# Nanobody substitutions against a Bacillota methylated-DNA--protein-cysteine methyltransferase

This site posed a problem of mixed chemistry. On the target, a methylated-DNA--protein-cysteine methyltransferase from Bacillota, a helix near the N terminus interleaves acidic and hydrophobic side chains, with arginines and aromatic rings nearby. A binder had to cover nonpolar surface without leaving the neighbouring charges stripped of water and unpaired. Every structure and binding outcome described here came from computational prediction, not from measurement.

Target sequence: MQQEWIDLVLAIVAEVPKGKVASYSQVARLAGYPRYARQVGWVLRRAESFGQFPCHRIVHADGRLVEGWQEQRALLEEEGVRFRLTDRVDMAYYQWKEGNR

Starting nanobody: QVQLVESGGGLVQPGGSLRLSCAASGFTSSKLLDAWFRQAPGKEREGVSWLSTSDGKTTYVDSVKDRFTISRHNANNTVYLQMNMLKPEDTAIYYCAALAGSYPGGVRRLKLYWGQGTQVTVSS

A model of the two together, with the target as the first chain:
Amino acid sequence: MQQEWIDLVLAIVAEVPKGKVASYSQVARLAGYPRYARQVGWVLRRAESFGQFPCHRIVHADGRLVEGWQEQRALLEEEGVRFRLTDRVDMAYYQWKEGNR
Amino acid sequence: QVQLVESGGGLVQPGGSLRLSCAASGFTSSKLLDAWFRQAPGKEREGVSWLSTSDGKTTYVDSVKDRFTISRHNANNTVYLQMNMLKPEDTAIYYCAALAGSYPGGVRRLKLYWGQGTQVTVSS
């Protein structure tokens, strides 16, 4: 992956406000490669070690959290994000819309 | 203060051409890339094209390849999007963007700046 694309992905993720979420596919689309949601995931796994990017705000398009990341739900709940009974973020209310301005 | 201002949008017939401009001011740090995004009615915003500052490489989404060209004129701090062979599906608000970055102490400090958008309408 080109370094500029990686930095664009990270900058987009940093735009997601507290109390909102974005999907991997949403980030990929904003970064110009709408089919590259998996590659967004690879970028975010490398970024987590620094703690400077709000990677916990990135979820699957259907609101599912990252499998095996036990703290992700609590981080989102602290920010006011609510979940449906199936452990999915209520995307109708919490999906970030400012990038769609 | 960084500002990006788009111009050049308008109404055009299918097959026509438009040239969008993005005038930049207020940058005090290095730009990493310039980009164009668009948002069609009822759709999410998507990337269209970007231009790397370091090597000048251009990239385009498949739907605009060979029709759109991104370029930069450094003397006036302006980025252009030449749009040829326009189709009704190109109808959208077009936003320019610039990614600025620095790495103080090995920590990425990135900022994505946006313009306010210019409307492009392609209708028969």

Residues are numbered sequentially along each chain, not by an antibody convention. In the starting model, the binder's three CDR loops met the acidic helix, while its framework lay against the target's Arg29 and Leu30.

## p.Leu99Met

The binder was altered by p.Leu99Met in CDR3, and its predicted grip on the target stayed about the same. Leucine had rested against the target's Asp7 and Leu8. The more flexible methionine kept both and reached Ala11, while the binder's Leu33 gained Leu8 and its Leu32 lost Asp7. Either hydrophobic side chain seemed acceptable, and leucine was retained.

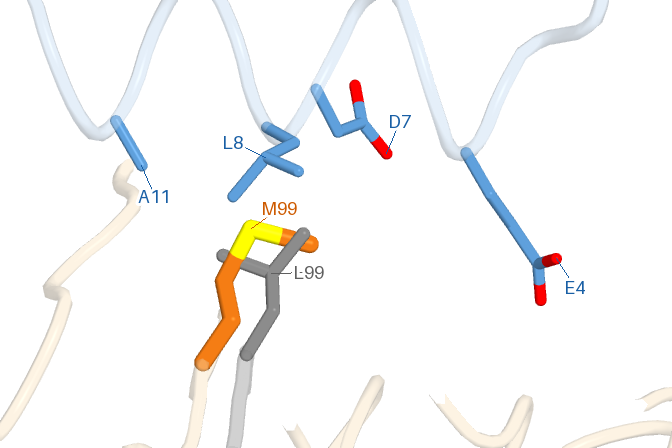
p.Leu99Met beside the target's Glu4, Asp7, Leu8 and Ala11, with the old side chain gray, the new one orange and target residues blue. The close-ups each come from a single predicted structure, whose polar contacts are dashed; the text goes by what most predictions agree on, which may be fewer bonds.

## p.Ser54Gly

For p.Ser54Gly in CDR2, the prediction was a neutral change. Glycine gave up the serine's hydrogen bond to the target's Glu4, and the binder's Leu99 slipped off Leu8. The bond appeared dispensable, perhaps because the binder's Ser52 also served Glu4. The substitution was not kept.

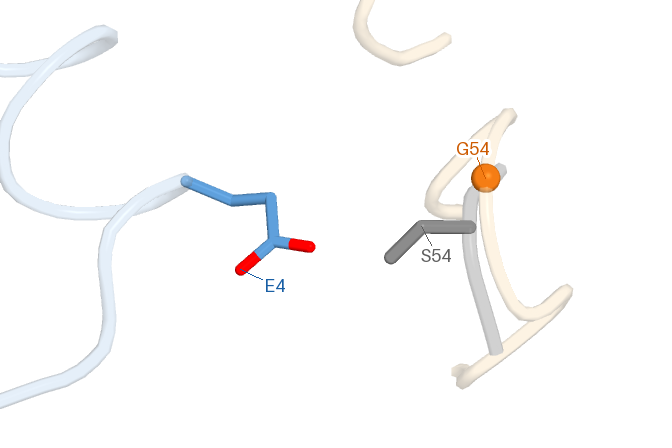
p.Ser54Gly with the target's Glu4.

## p.Leu112Lys

When p.Leu112Lys was put into CDR3, predicted affinity fell sharply. Leucine had lain against the target's Leu8, whereas the lysine variant could not be placed reliably on the target. A charged group probably suited this hydrophobic spot poorly, and Leu112 stayed.

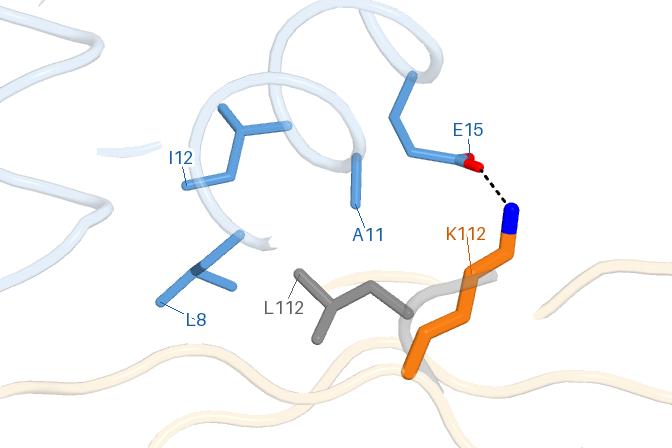
p.Leu112Lys near the target's Leu8, Ala11, Ile12 and Glu15.

## p.Thr59Gly

The p.Thr59Gly variant, changed in CDR2, was predicted to be a stronger binder than the starting design. Threonine had leaned on the target's Tyr33, and glycine made no lasting contact. However, the binder's framework Gly47 gained a backbone-to-backbone hydrogen bond with the target's Leu30. Removing the branched side chain may have let the framework settle closer. This became the best design so far.

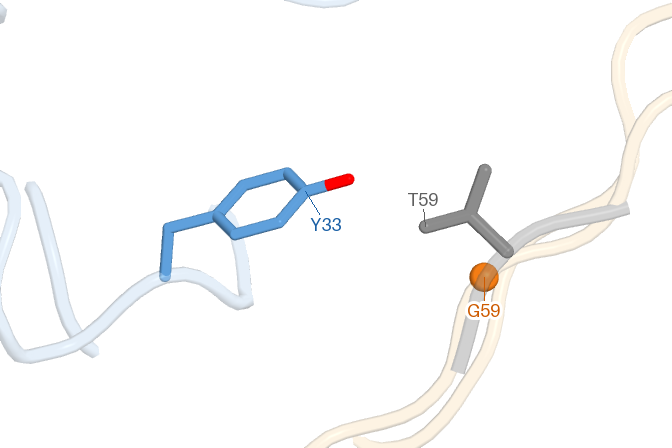
p.Thr59Gly with the target's Tyr33.

## p.Asp55Ser

The p.Asp55Ser variant, also in CDR2, was expected to bind more avidly than the best design so far. Aspartate had only grazed the target's Met1, whereas serine hydrogen-bonded to Glu4, a role that the binder's Ser54 gave up. The binder's Trp50 shifted from the target's Gly32 and Tyr33 to Gln2 and Glu4. Replacing a carboxylate with a hydroxyl plausibly relieved repulsion near Glu4. Ser55 was carried forward with Gly59.

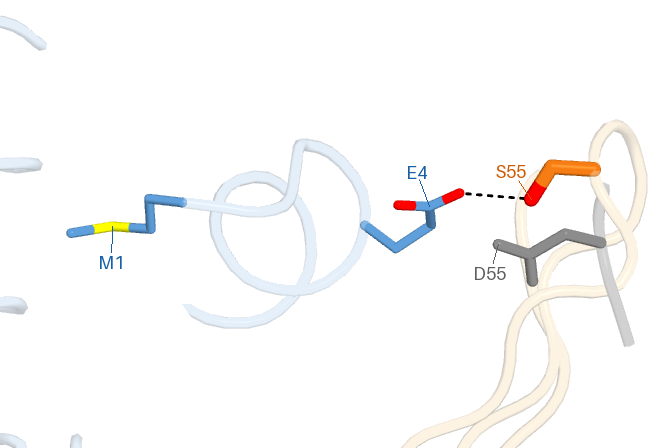
p.Asp55Ser with the target's Met1 and Glu4.

## p.Leu33Tyr

The model estimated that p.Leu33Tyr in CDR1 greatly diminished binding. Tyrosine kept leucine's contact with the target's Glu4 and added packing and a hydrogen bond at Asp7. New contacts also appeared at the target's Glu15 and Glu98, but the binder's Ser52 lost its hydrogen bond to Glu4 and its Trp50 left Gln2. The larger ring may have disturbed the seating of CDR2. It was dropped.

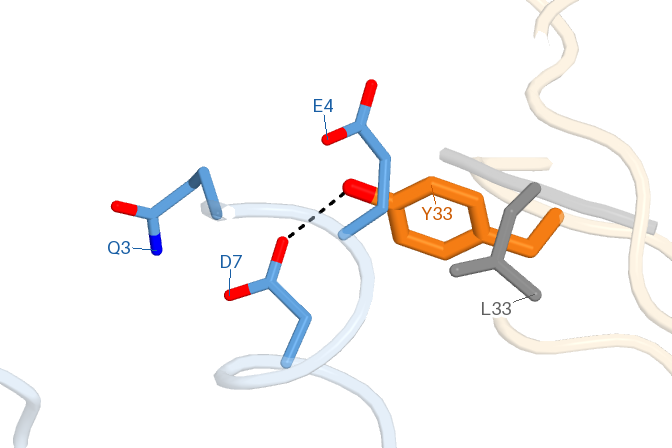
p.Leu33Tyr beside the target's Gln3, Glu4 and Asp7.

## p.Lys111Gln

With CDR3 altered by p.Lys111Gln, the modelled grip was essentially unchanged. Neither side chain engaged the target consistently, although the binder's Val107 picked up the target's Gln52. The positive charge seemed to contribute little at this stage. Lysine remained.

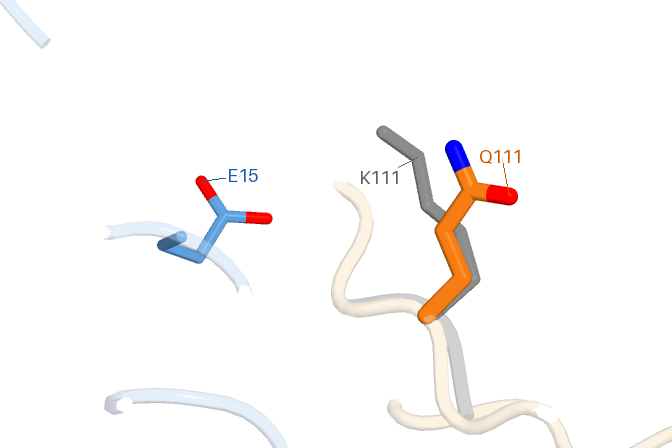
p.Lys111Gln with the target's Glu15.

## p.Val107Lys and p.Arg108Tyr

For p.Val107Lys with p.Arg108Tyr, both in CDR3, the prediction was a large setback. Valine had just brushed the target's Gly51, while arginine had formed a salt bridge with Asp7 and lain against Phe50. The variant had no dependable modelled position. Losing the salt bridge was a plausible cause, but the effect of the new lysine could not be separated from it. Both substitutions were discarded.

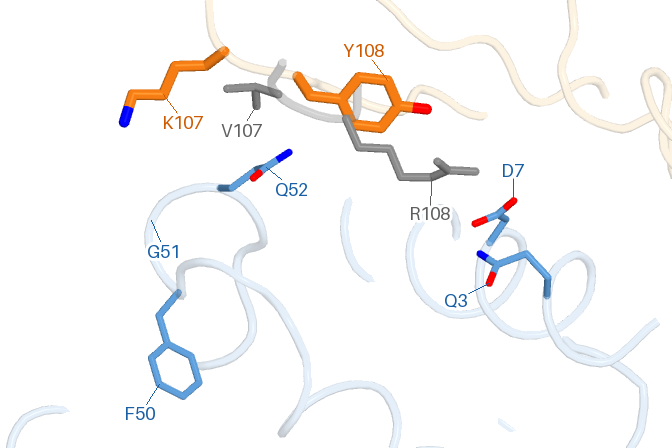
p.Val107Lys and p.Arg108Tyr among the target's Gln3, Asp7, Phe50, Gly51 and Gln52.

## p.Leu110Arg

Putting p.Leu110Arg into CDR3 made computed affinity drop steeply. Leucine had fitted against the target's Asp7 and Phe53, and with arginine the binding arrangement became uncertain. Although an acid was close by, this position apparently needed nonpolar packing more than an opposite charge. Leucine stayed.

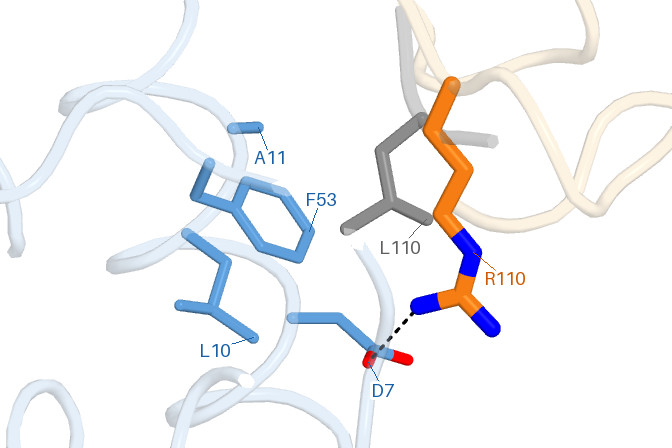
p.Leu110Arg beside the target's Asp7, Leu10, Ala11 and Phe53.

## p.Val107Asn and p.Leu110Tyr

The variant combining p.Val107Asn and p.Leu110Tyr was predicted to be neither stronger nor weaker than the best design so far. Asparagine sat more fully against the target's Gly51 than valine had. Tyrosine kept the contacts with Asp7 and Phe53, extended to Leu10 and Ala11, and hydrogen-bonded to Asp7. An uncharged ring could apparently stand in for leucine, at least alongside Asn107. The pair was not adopted.

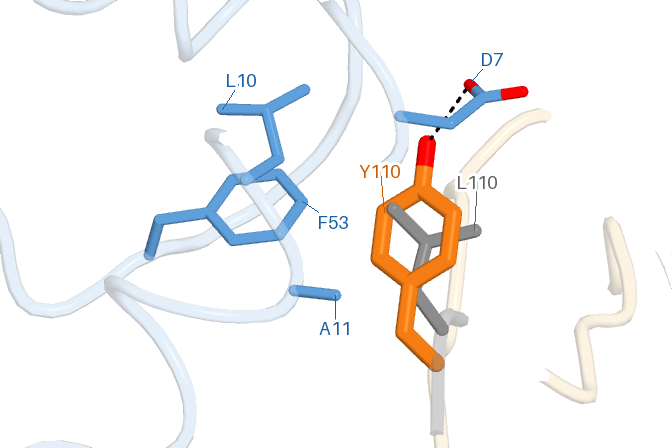
p.Leu110Tyr with the target's Asp7, Leu10, Ala11 and Phe53.

## p.Leu32Gln

The p.Leu32Gln variant, changed in CDR1, was expected to bind much as the best design so far did. Both side chains only skimmed the target's Asp7, which probably explained why added polarity mattered little. Leucine was kept.

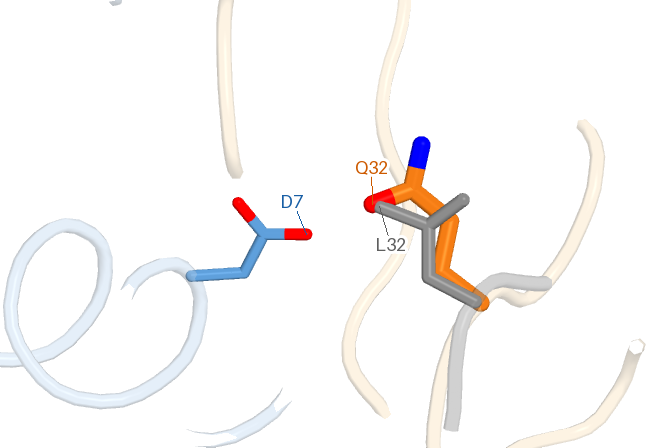
p.Leu32Gln with the target's Asp7.

## p.Leu110Asp and p.Leu112Ile

The model estimated that p.Leu110Asp with p.Leu112Ile markedly reduced binding. Aspartate kept leucine's contact with the target's Phe53 and reached Ala11, but left Asp7. Where Leu112 had lightly touched the target's Leu8, Ala11, Ile12 and Glu15, isoleucine nestled against the last three and made a backbone hydrogen bond with Glu15. The binder's Ser52 also lost its bond to Glu4.

A carboxylate on hydrophobic surface close to Asp7 was the likelier liability, though neither substitution was tested alone. Both were rejected.

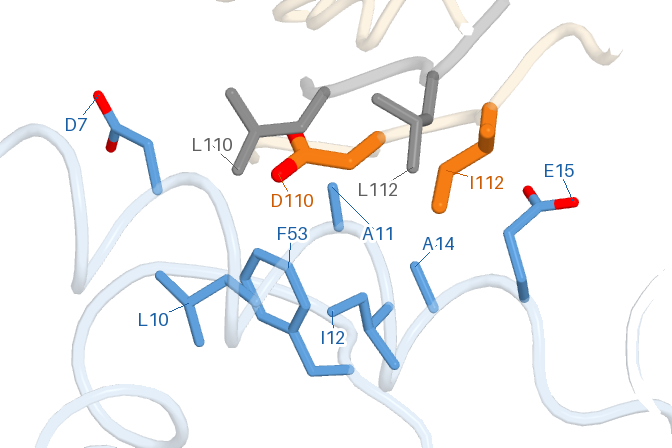
p.Leu110Asp and p.Leu112Ile along the target's Asp7, Leu10, Ala11, Ile12, Glu15 and Phe53.

## p.Leu110Ile and p.Leu112Arg

The binder was altered by p.Leu110Ile and p.Leu112Arg, and its predicted grip was greatly loosened. The leucines had met the target's Asp7 and Phe53 and, lightly, the stretch from Leu8 to Glu15. Their replacements yielded no trustworthy complex. The result echoed lysine at position 112, suggesting that positive charge was unwelcome there, although isoleucine's branching at 110 could also have contributed. Neither was kept.

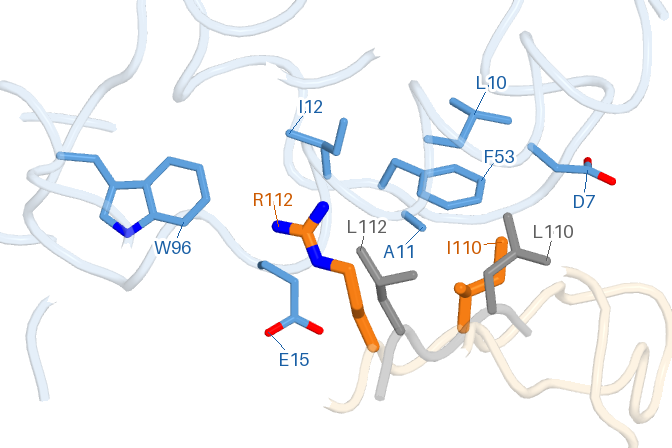
p.Leu110Ile and p.Leu112Arg near the target's Asp7, Leu10, Ala11, Ile12, Glu15 and Phe53.

## p.Lys111Arg

For p.Lys111Arg, the prediction was a setback. Neither lysine nor arginine held a persistent contact with the target, so the contacts did not explain the decline. Lysine was retained.

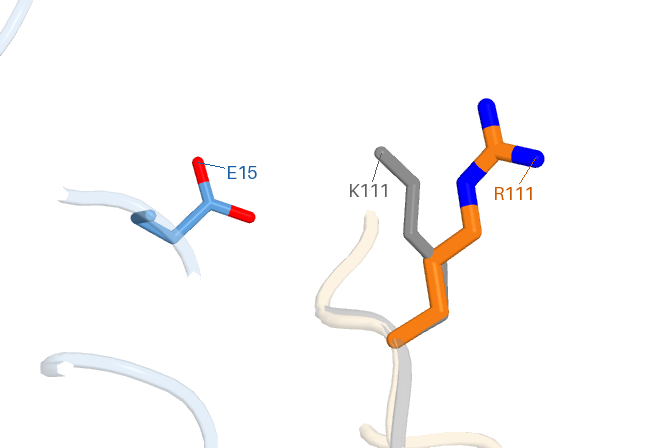
p.Lys111Arg with the target's Glu15.

## p.Ala100Leu and p.Gly101Glu

When p.Ala100Leu and p.Gly101Glu were put into CDR3, predicted affinity rose. Neither position had a stable contact with the target before or after. Elsewhere, the binder's Lys111 gained a salt bridge with the target's Glu15, its Leu32 settled against Asp7, and its Arg108 left Phe50. The pair may have reshaped or stiffened the loop, but neither could be credited alone. Both joined the best design so far.

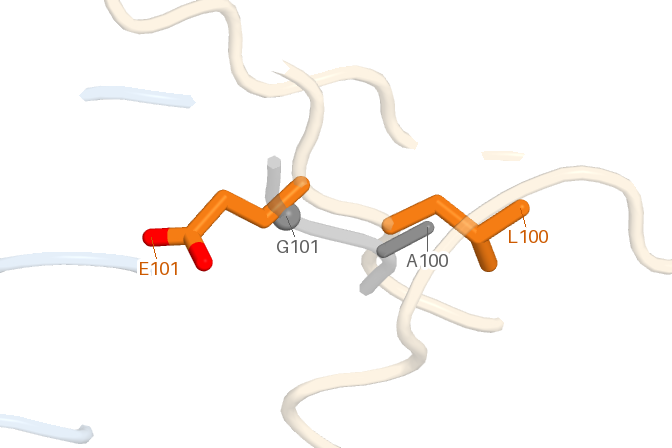
p.Ala100Leu and p.Gly101Glu, with no target residue close enough to be drawn.

## p.Val107Tyr

The p.Val107Tyr variant was computed to be about as strong a binder as the best design so far. Valine had rested against the target's Gln52, which tyrosine merely grazed. This loop contact seemed peripheral, and valine stayed.

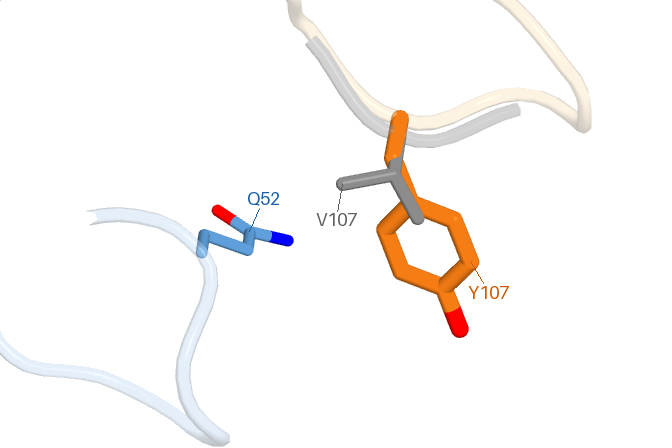
p.Val107Tyr with the target's Gln52.

## The final design and what the predictions favored

The best design overall carried p.Asp55Ser, p.Thr59Gly, p.Ala100Leu and p.Gly101Glu. It was predicted to bind far better than the start, with a confidently modelled interface.

Final nanobody: QVQLVESGGGLVQPGGSLRLSCAASGFTSSKLLDAWFRQAPGKEREGVSWLSTSSGKTGYVDSVKDRFTISRHNANNTVYLQMNMLKPEDTAIYYCAALLESYPGGVRRLKLYWGQGTQVTVSS

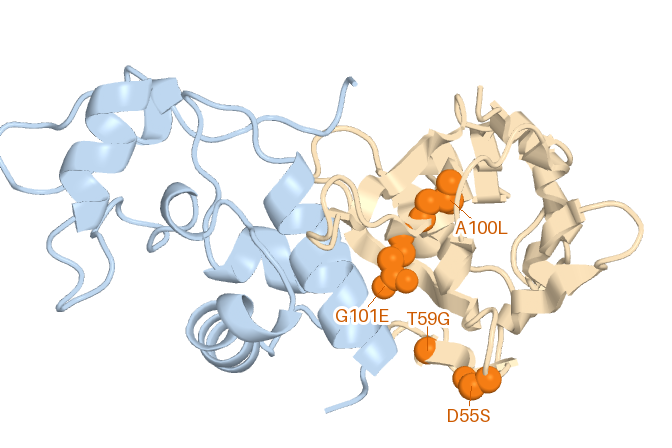
The final complex, with the target pale blue, the binder pale orange and side chains that differ from the start as orange spheres.

Along the target's helix, the predictions favored uncharged, largely hydrophobic side chains at binder positions 99, 110 and 112, covering Leu8, Leu10, Ala11 and the neighbouring Phe53. Polar partners served the acids: the binder's Ser52 and Ser55 at Glu4, Arg108 at Asp7, and Lys111 and Trp114 at Glu15.

The framework supplied another anchor, which was not substituted. Its Phe37 and Arg45 covered the target's Leu30, its Glu44 and Asp62 paired with Arg29 and Arg35, and its Gly47 bonded to the backbone of Arg29 and Leu30. Glycine at binder position 59 and the Leu100–Glu101 pair were favored without lasting contacts of their own, while positions 32, 54 and 107 tolerated some change.

The predictions argued against aspartate at binder position 55, tyrosine at 33, arginine at 111 and the Lys107–Tyr108 pair. Most consistently, every variant with a charge at 110 or 112 fared far worse, despite the acids nearby.